Designing a minibinder against a thioredoxin-dependent peroxiredoxin

The binder covers a patch of loops and short stretches of helix on a thioredoxin-dependent peroxiredoxin from the FCB group of bacteria. This surface mixes hydrophobic, polar and charged side chains. The binder has 76 residues and meets it with two helices.

Target sequence: MSLLSVIVASFIIFQSCGGNADNLSVGNSAPGFTLEDYEGNTYSLLDYKGKNPVIIYFYPKANTPGCTKQACGIRDSFSKFKENDIVIFGISVDSKASIKEFINDYNLNFPLLSDEKKEVSNAYGVLNTIGLDSRITFIINKQGIIASILKDVDVETHADEVFNLAVKLK

Starting binder sequence: SLEELERQIRILEMEMIMVLKVIDMLDKMEAESGSKKERRRLRRQIMELLAILEKMYNRLERMNKRRKRMKAAMAQ

Computed backbone of the complex, before any changes:
């Protein structure tokens, strides 16, 4: 590997690190990630490529009323996501401890992942100026390509909306 | 005006950062408490602040959308 090749690769990677939601569009490759739930189980987006459509919903803060409605809607519909081989993750910058409390308080039954270091939130461009995630949902097809971006989420109808979009990507 | 909106946004952001710091402090106090009664009291305070934080967050999102529209209109 020549020194010039290393410099070029580093330059390309550096130019890609500053992504935000305004820079991600339908048709872009979804940024990869590996995150943990509160139990330390790892989830990597790449594991689903070629297998499942993936829904990633970012939410601002565990145990707030809106995030609770959104999560409870997913919980109540989770069996139909599973039956249709649709993968869904909730991601926030909350600590594992806060996410554990959230799951226990509302008996949540699907993966909620901790991005406490904010690296994934920054790569998806959802991190706002107060250090929390905007309420934005990405629907990713089996090829790892962003098929839909939902920026004006209605927490009451979100679960049905994302299911209807993702089931078409099977 | 755009300048006044941006000033209001900065003030709200500072207030939200302060609320987040208080929540973090209360979380640490809860984790360190040996009293079940005290832990329940702290959780109640945390949940109240989280509800307030959501109202602030929703207001901030509306203000940011308005700022974005004003900037887009000025660019056209």
């Amino acid at each position: 590997m020549s020194l010039l090749s290393v410099i070029v690769a580093s330059f390309i990677i550096f130019q890609s690190c500053g992504g935000n939601a305004d820079n991600l569009s339908v048709g872009n490759s979804a940024p990869g990630f590996t995150l943990e739930d509160y139990e330390g189980n790892t989830y990597s987006l790449l594991d689903y490529k070629g297998k499942n459509p993936v829904i990633i919903y970012f939410y601002p803060k565990a145990n707030t009323p809106g995030c609770t409605k959104q999560a409870c809607g997913i919980r109540d519909s989770f069996s139909k996501f599973k039956e249709n081989d649709i993968v869904i993750f909730g991601i926030s910058v909350d600590s594992k401890a806060s996410i554990k409390e959230f799951i226990n308080d509302y008996n949540l039954n699907f993966p909620l992942l901790s991005d406490e270091k904010k690296e994934v939130s920054n790569a998806y461009g959802v991190l706002n100026t107060i250090g929390l995630d905007s309420r934005i949902t990405f629907i990713i097809n089996k090829q790892g390509i962003i098929a839909s971006i939902l920026k004006d989420v209605d927490v009451e109808t979100h679960a049905d909306e994302v299911f209807n979009l993702a089931v078409k990507l099977k | 005006s755009l300048e006044e909106l941006e000033r209001q946004i900065r003030i709200l952001e500072m207030e939200m950062i302060m609320v987040l710091k208080v929540i973090d402090m209360l979380d640490k106090m809860e984790a360190e408490s040996g009293s079940k009664k005290e832990r329940r009291r702290l959780r109640r305070q945390i949940m109240e602040l989280l509800a307030i934080l959501e109202k602030m967050y929703n207001r901030l999102e509306r203000m940011n959308k308005r700022r974005k529209r004003m900037k887009a209109a000025m660019a056209q």

All structures and binding effects here are computed rather than measured, and may be mistaken.

At the start, the binder's first helix lays Glu13, Met16 and Ile17 against target Ile130, and Leu20 against target Lys61 and Leu132. Its second helix follows the target from Pro60 to Gly66 and forms salt bridges on either side. Each candidate is made from the incumbent, the best design so far, and compared with it.

Where does a candidate changing glutamate 48 to arginine stand relative to the starting design?

Result: Level with it in predicted binding. This second-helix position makes no lasting contact with the target as either residue, which probably explains why reversing its charge matters so little. Glu48 stays.

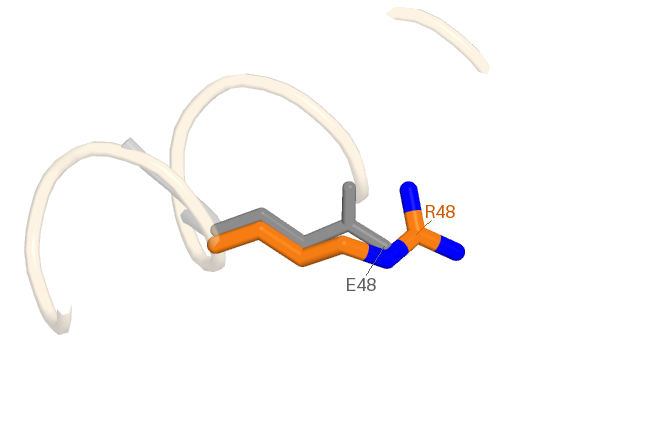
Glutamate 48 to arginine, with the old side chain gray and the new one orange; target residues, blue in close-ups, are too distant to appear here. In every panel, a dashed line is a polar contact in that particular model; the text counts only contacts that most of the models share.

Is tyrosine 57 to isoleucine an upgrade over the incumbent?

Result: Yes, it is a predicted upgrade. On the second helix, Tyr57 rests against target Pro60 and hydrogen bonds to the backbone of target Asp133. Isoleucine gives up that bond but keeps the proline contact, suggesting that a compact hydrophobic side chain suits this spot well enough to outweigh the loss. Ile57 is carried forward.

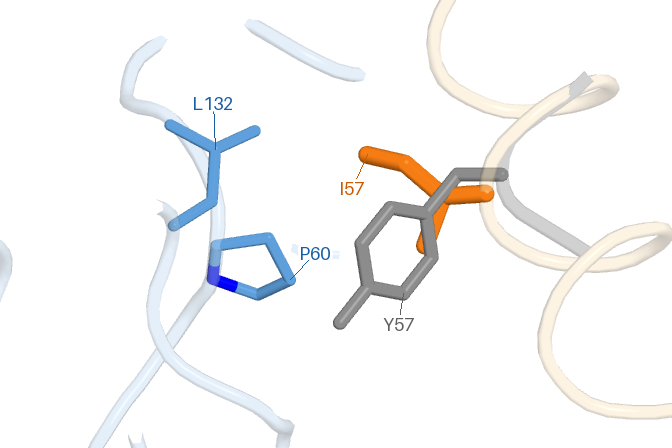
Tyrosine 57 to isoleucine beside target Pro60 and Leu132, with the old binder laid onto the new pose.

Would leucine 20 to histidine, glutamate 54 to phenylalanine and isoleucine 57 to phenylalanine together make the design bind any differently?

Result: Yes, it is predicted to bind far more weakly. In the incumbent, Leu20 touches target Lys61 and Leu132, and Ile57 touches target Pro60. Binder Glu54 lies against target Thr64 and Pro65, hydrogen bonding to Thr64 and the Gly66 backbone. The candidate cannot be placed reliably, so its contacts are unknown. Phenylalanine cannot make those hydrogen bonds, but any of the replacements could contribute, and none is kept.

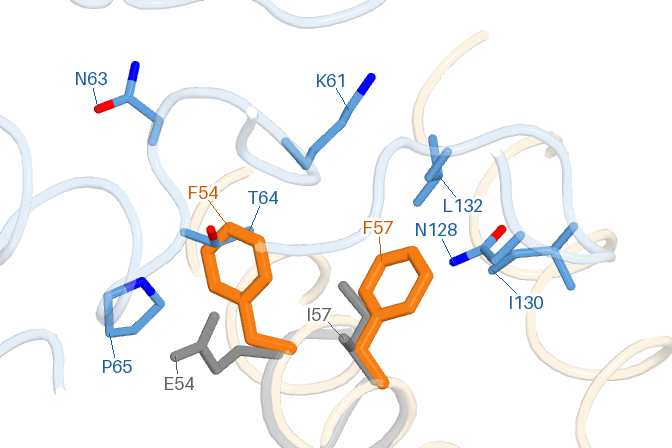
Glutamate 54 and isoleucine 57 to phenylalanine, laid onto the earlier pose beside target Lys61, Thr64, Pro65, Ile130 and Leu132.

Suppose lysine 68 to proline is introduced. What happens to binding?

Result: Probably little change at all, according to the prediction. Neither residue holds a stable target contact here. Proline usually disrupts a helix, but this late stretch of the second helix may tolerate it. The incumbent stands.

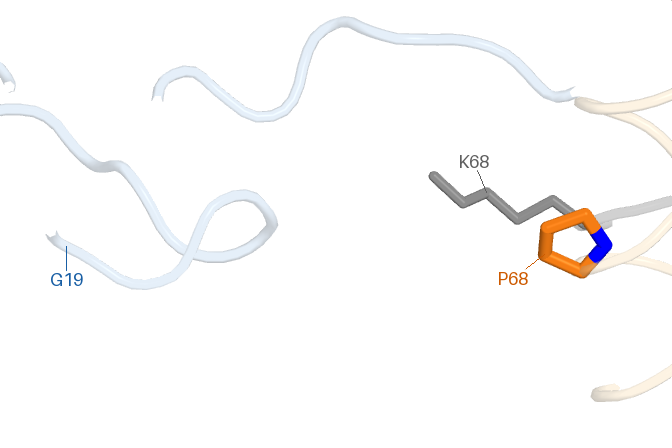
Lysine 68 to proline, shown with target Gly19.

If glutamate 30 to arginine and arginine 43 to lysine are adopted together, are they worth keeping?

Result: Yes, predicted binding improves with them. On the first helix, Glu30 puts a negative charge near target Glu101, whereas Arg30 forms a salt bridge with it. On the second helix, the incumbent's Arg43 leans on and pairs with that same glutamate, while Lys43 bridges to both target Glu101 and Asp105. Turning repulsion into attraction is a plausible reason for the gain, although neither replacement is tested alone. Both are carried forward.

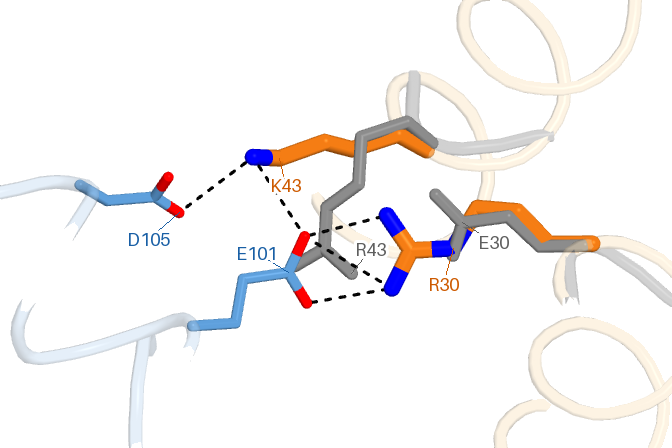
Glutamate 30 to arginine and arginine 43 to lysine near target Glu101 and Asp105, with the old binder laid onto the new pose.

Where does valine 22 to proline stand relative to the incumbent?

Result: Behind it in predicted binding. Neither residue engages the target. Elsewhere, binder Asp27 gains a hydrogen bond to target Ser98, binder Leu53 meets target Lys61, and binder Lys68 approaches the like-charged target Lys151. These mixed changes offer no clear explanation. More likely, proline distorts the middle of the first helix, since it lacks the backbone hydrogen that helical bonding needs. Val22 stays.

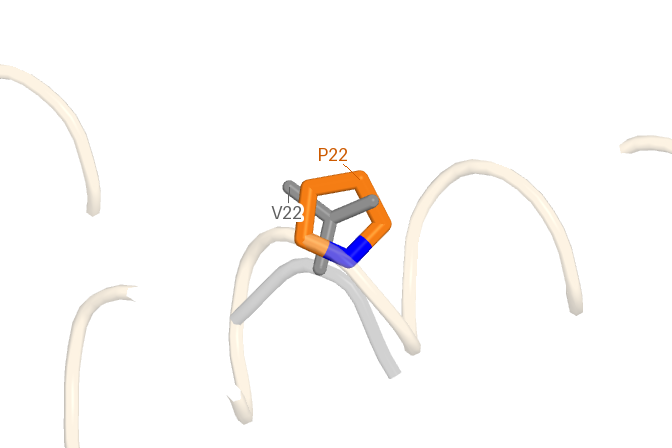
Valine 22 to proline, with the old binder laid onto the new pose and no target residue near enough to draw.

Is the combination of lysine 21 to arginine, leucine 50 to phenylalanine and lysine 65 to isoleucine an upgrade?

Result: No, it is a predicted downgrade. Binder position 21 stays out of the interface, and Phe50 covers target Lys61, Asn63 and Thr64 just as Leu50 does. Ile65, however, loses the salt bridge that Lys65 makes with target Asp152. That loss may be responsible, or the larger ring at 50 may fit less well. All three replacements are dropped.

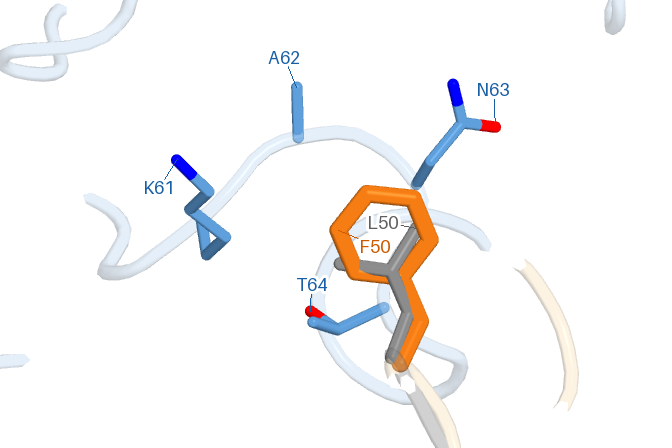
Leucine 50 to phenylalanine beside target Lys61 through Thr64, with the old binder laid onto the new pose.

Would alanine 51 to methionine leave the design binding any differently from the incumbent?

Result: No, essentially no differently in the prediction. Both side chains touch target Pro65 from the second helix, and the longer one finds no additional partner. Ala51 remains.

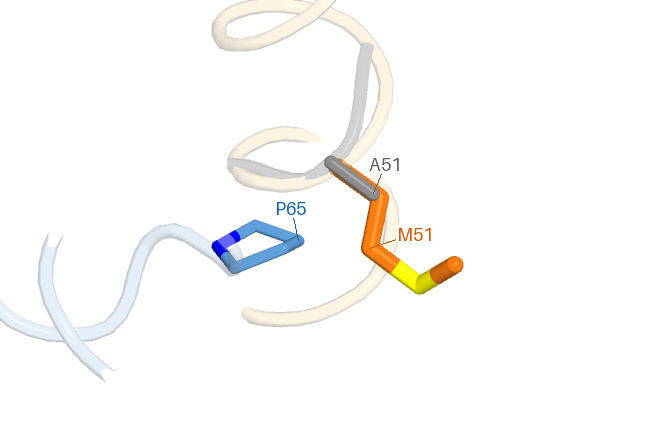
Alanine 51 to methionine next to target Pro65.

Suppose a candidate changes glutamate 15 to phenylalanine. What happens to its binding?

Result: Little change is expected. Although its first-helix neighbor Met16 touches the target, position 15 has no persistent contact before or after, so the added hydrophobic surface apparently goes unused. Glu15 is retained.

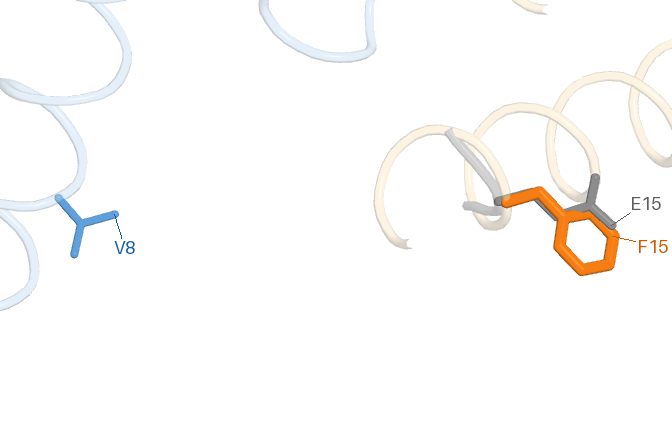
Glutamate 15 to phenylalanine, shown with target Val8.

If leucine 49 to isoleucine is adopted, is it worth keeping?

Result: Not especially; computed binding barely changes. Neither side chain settles against the target from this second-helix position. Binder Lys43 gains some packing against target Glu101, without evident benefit, and Leu49 stays.

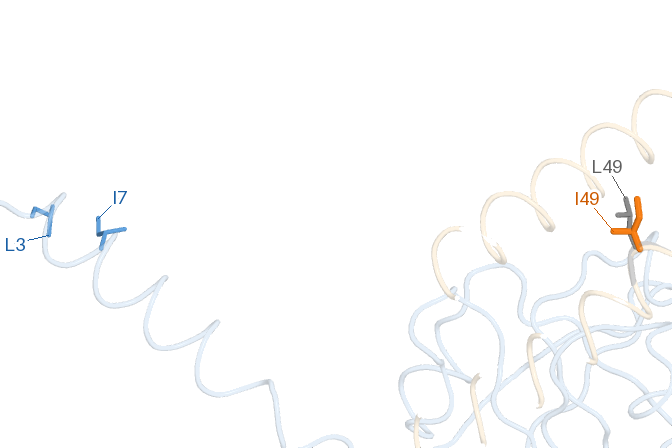
Leucine 49 to isoleucine, shown with target Leu3 and Ile7.

Where does a candidate with glutamate 13 to arginine and glutamate 54 to arginine stand?

Result: Far behind the incumbent in predicted binding. Binder Glu13 hydrogen bonds to target Thr129 and rests on Ile130, while binder Glu54 sits against target Thr64 and Pro65 and bonds to the Gly66 backbone. No trustworthy arrangement emerges for the candidate. A carboxylate accepts hydrogen bonds whereas arginine donates them, so either site may reject the reversal. Both glutamates stay.

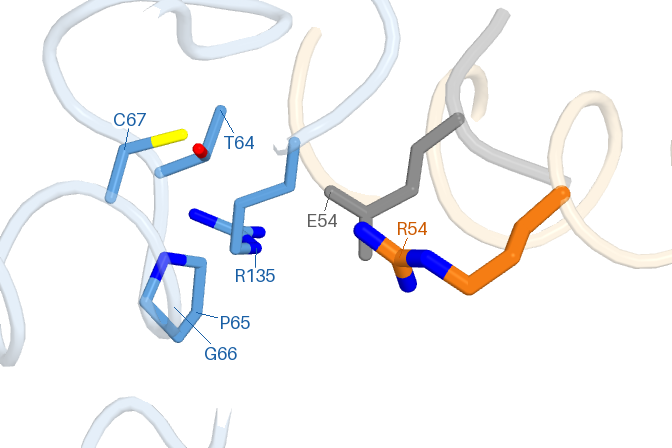
Glutamate 54 to arginine near target Thr64, Pro65, Gly66, Cys67 and Arg135.

Do glutamate 13 to valine, alanine 51 to methionine and glutamate 54 to serine add up to an upgrade?

Result: No, they are a large predicted downgrade. The packing survives, with Val13 on target Ile130, Met51 on target Pro65, and Ser54 on target Thr64 and Pro65. Binder Lys43 also gains packing against target Glu101. What disappears is the hydrogen bonding to target Thr129 and Gly66. Since Met51 alone makes little difference, losing one or both glutamates is the likely cause. The candidate is discarded.

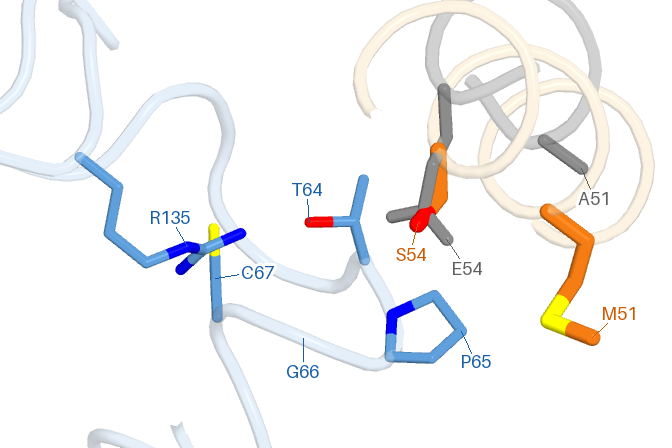
Glutamate 54 to serine and alanine 51 to methionine near target Thr64 through Cys67 and Arg135.

Would methionine 18 to valine, glutamate 54 to tryptophan and isoleucine 57 to aspartate change how the design binds?

Result: Yes, modelled binding is far weaker. Binder position 18 remains outside the interface. Trp54 lies against target Pro65 and Thr68 without the Gly66 hydrogen bond, and Asp57 leaves target Pro60 for Pro65 and a salt bridge with Lys69. The binder shifts, so its Glu13 loses packing against target Ile130, and its Met47 and Leu50 part from target Asn63. Bulk at 54 or charge at 57 may displace it, at a cost the new salt bridge does not repay. Nothing is kept.

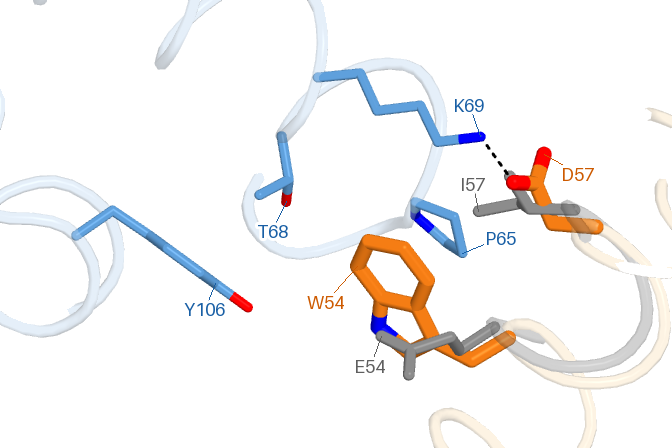
Glutamate 54 to tryptophan and isoleucine 57 to aspartate near target Pro65, Thr68, Lys69 and Tyr106, with the old binder laid onto the new pose.

Suppose leucine 20 to methionine is introduced. How does binding respond?

Result: It is expected to change very little. Both residues reach target Leu132 from the first helix, and being hydrophobic and similar in size, they seem interchangeable here. Leu20 remains.

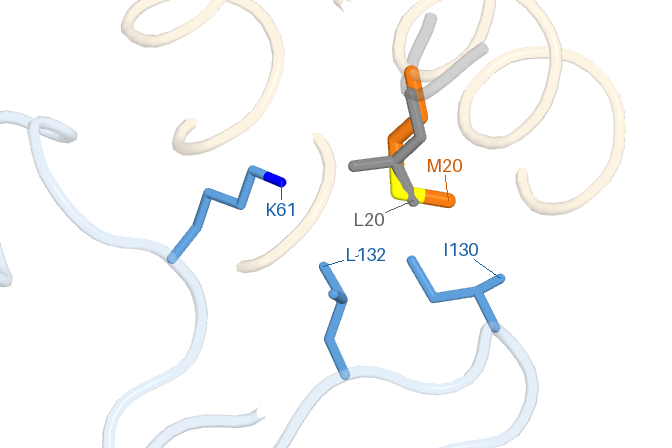
Leucine 20 to methionine among target Lys61, Ile130 and Leu132.

If glutamate 3 to alanine, aspartate 27 to lysine and glutamate 54 to aspartate are adopted, are they worth keeping?

Result: Yes, computed binding improves with them. Binder position 3 has no regular target partner either way. The incumbent's Asp27 has none either, whereas Lys27 hydrogen bonds to target Ser98, despite approaching the positive target Lys61. Asp54 preserves the packing against target Thr64 and Pro65 and the bond to the Gly66 backbone, so a shorter acid apparently serves. Binder Lys43 and Leu53 also gain packing against target Glu101 and Lys61, respectively. No single replacement can take the credit, and all three are kept.

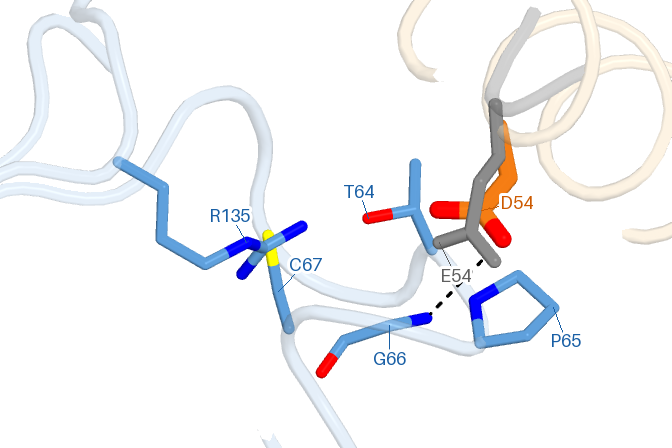
Glutamate 54 to aspartate near target Thr64, Pro65, Gly66, Cys67 and Arg135.

This candidate is the best overall, with a confidently modelled interface and far better predicted binding than the start. It carries Ala3, Lys27, Arg30, Lys43, Asp54 and Ile57.

Final binder sequence: SLAELERQIRILEMEMIMVLKVIDMLKKMRAESGSKKERRRLKRQIMELLAILDKMINRLERMNKRRKRMKAAMAQ

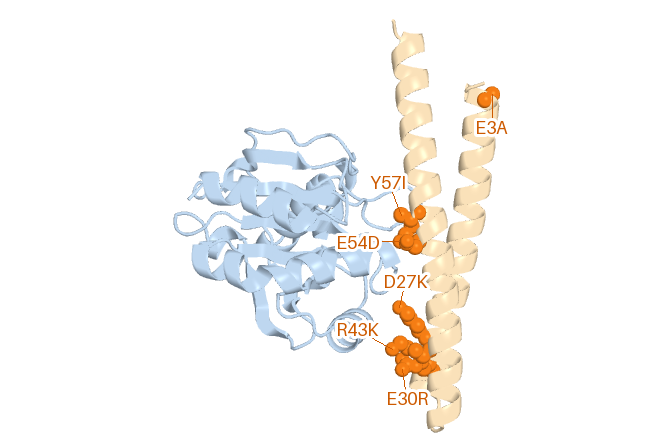
The final complex, with the target pale blue, the binder pale orange and the side chains that differ from the start as orange spheres.

The predictions favor an acidic side chain at binder position 54, bonded to the target's Gly66 backbone, and glutamate at 13, bonded to target Thr129. Every candidate that removes either acid fares far worse, though always alongside other replacements, and position 13 never changes without 54.

Around these bonds, the favored designs place hydrophobic side chains: Met16 and Ile17 on target Ile130, leucine or methionine at 20 on target Leu132, and Met47, Leu50, Ala51 and Leu53 along target Lys61 to Pro65. Against target Pro60, isoleucine at 57 is preferred to tyrosine.

At the edges, the predictions favor positive residues at binder positions 30 and 43, facing the acidic patch of target Glu101 and Asp105. The best design also pairs Lys27 with target Ser98 and Lys65 with target Asp152. Its Lys68 reaches target Asp22, although that lysine is dispensable in an earlier design. Replacements away from the interface offer little on their own. The things to avoid appear to be proline in the middle of the first helix, negative charge facing target Glu101, and giving up the acids at binder positions 13 and 54, even when the packing survives.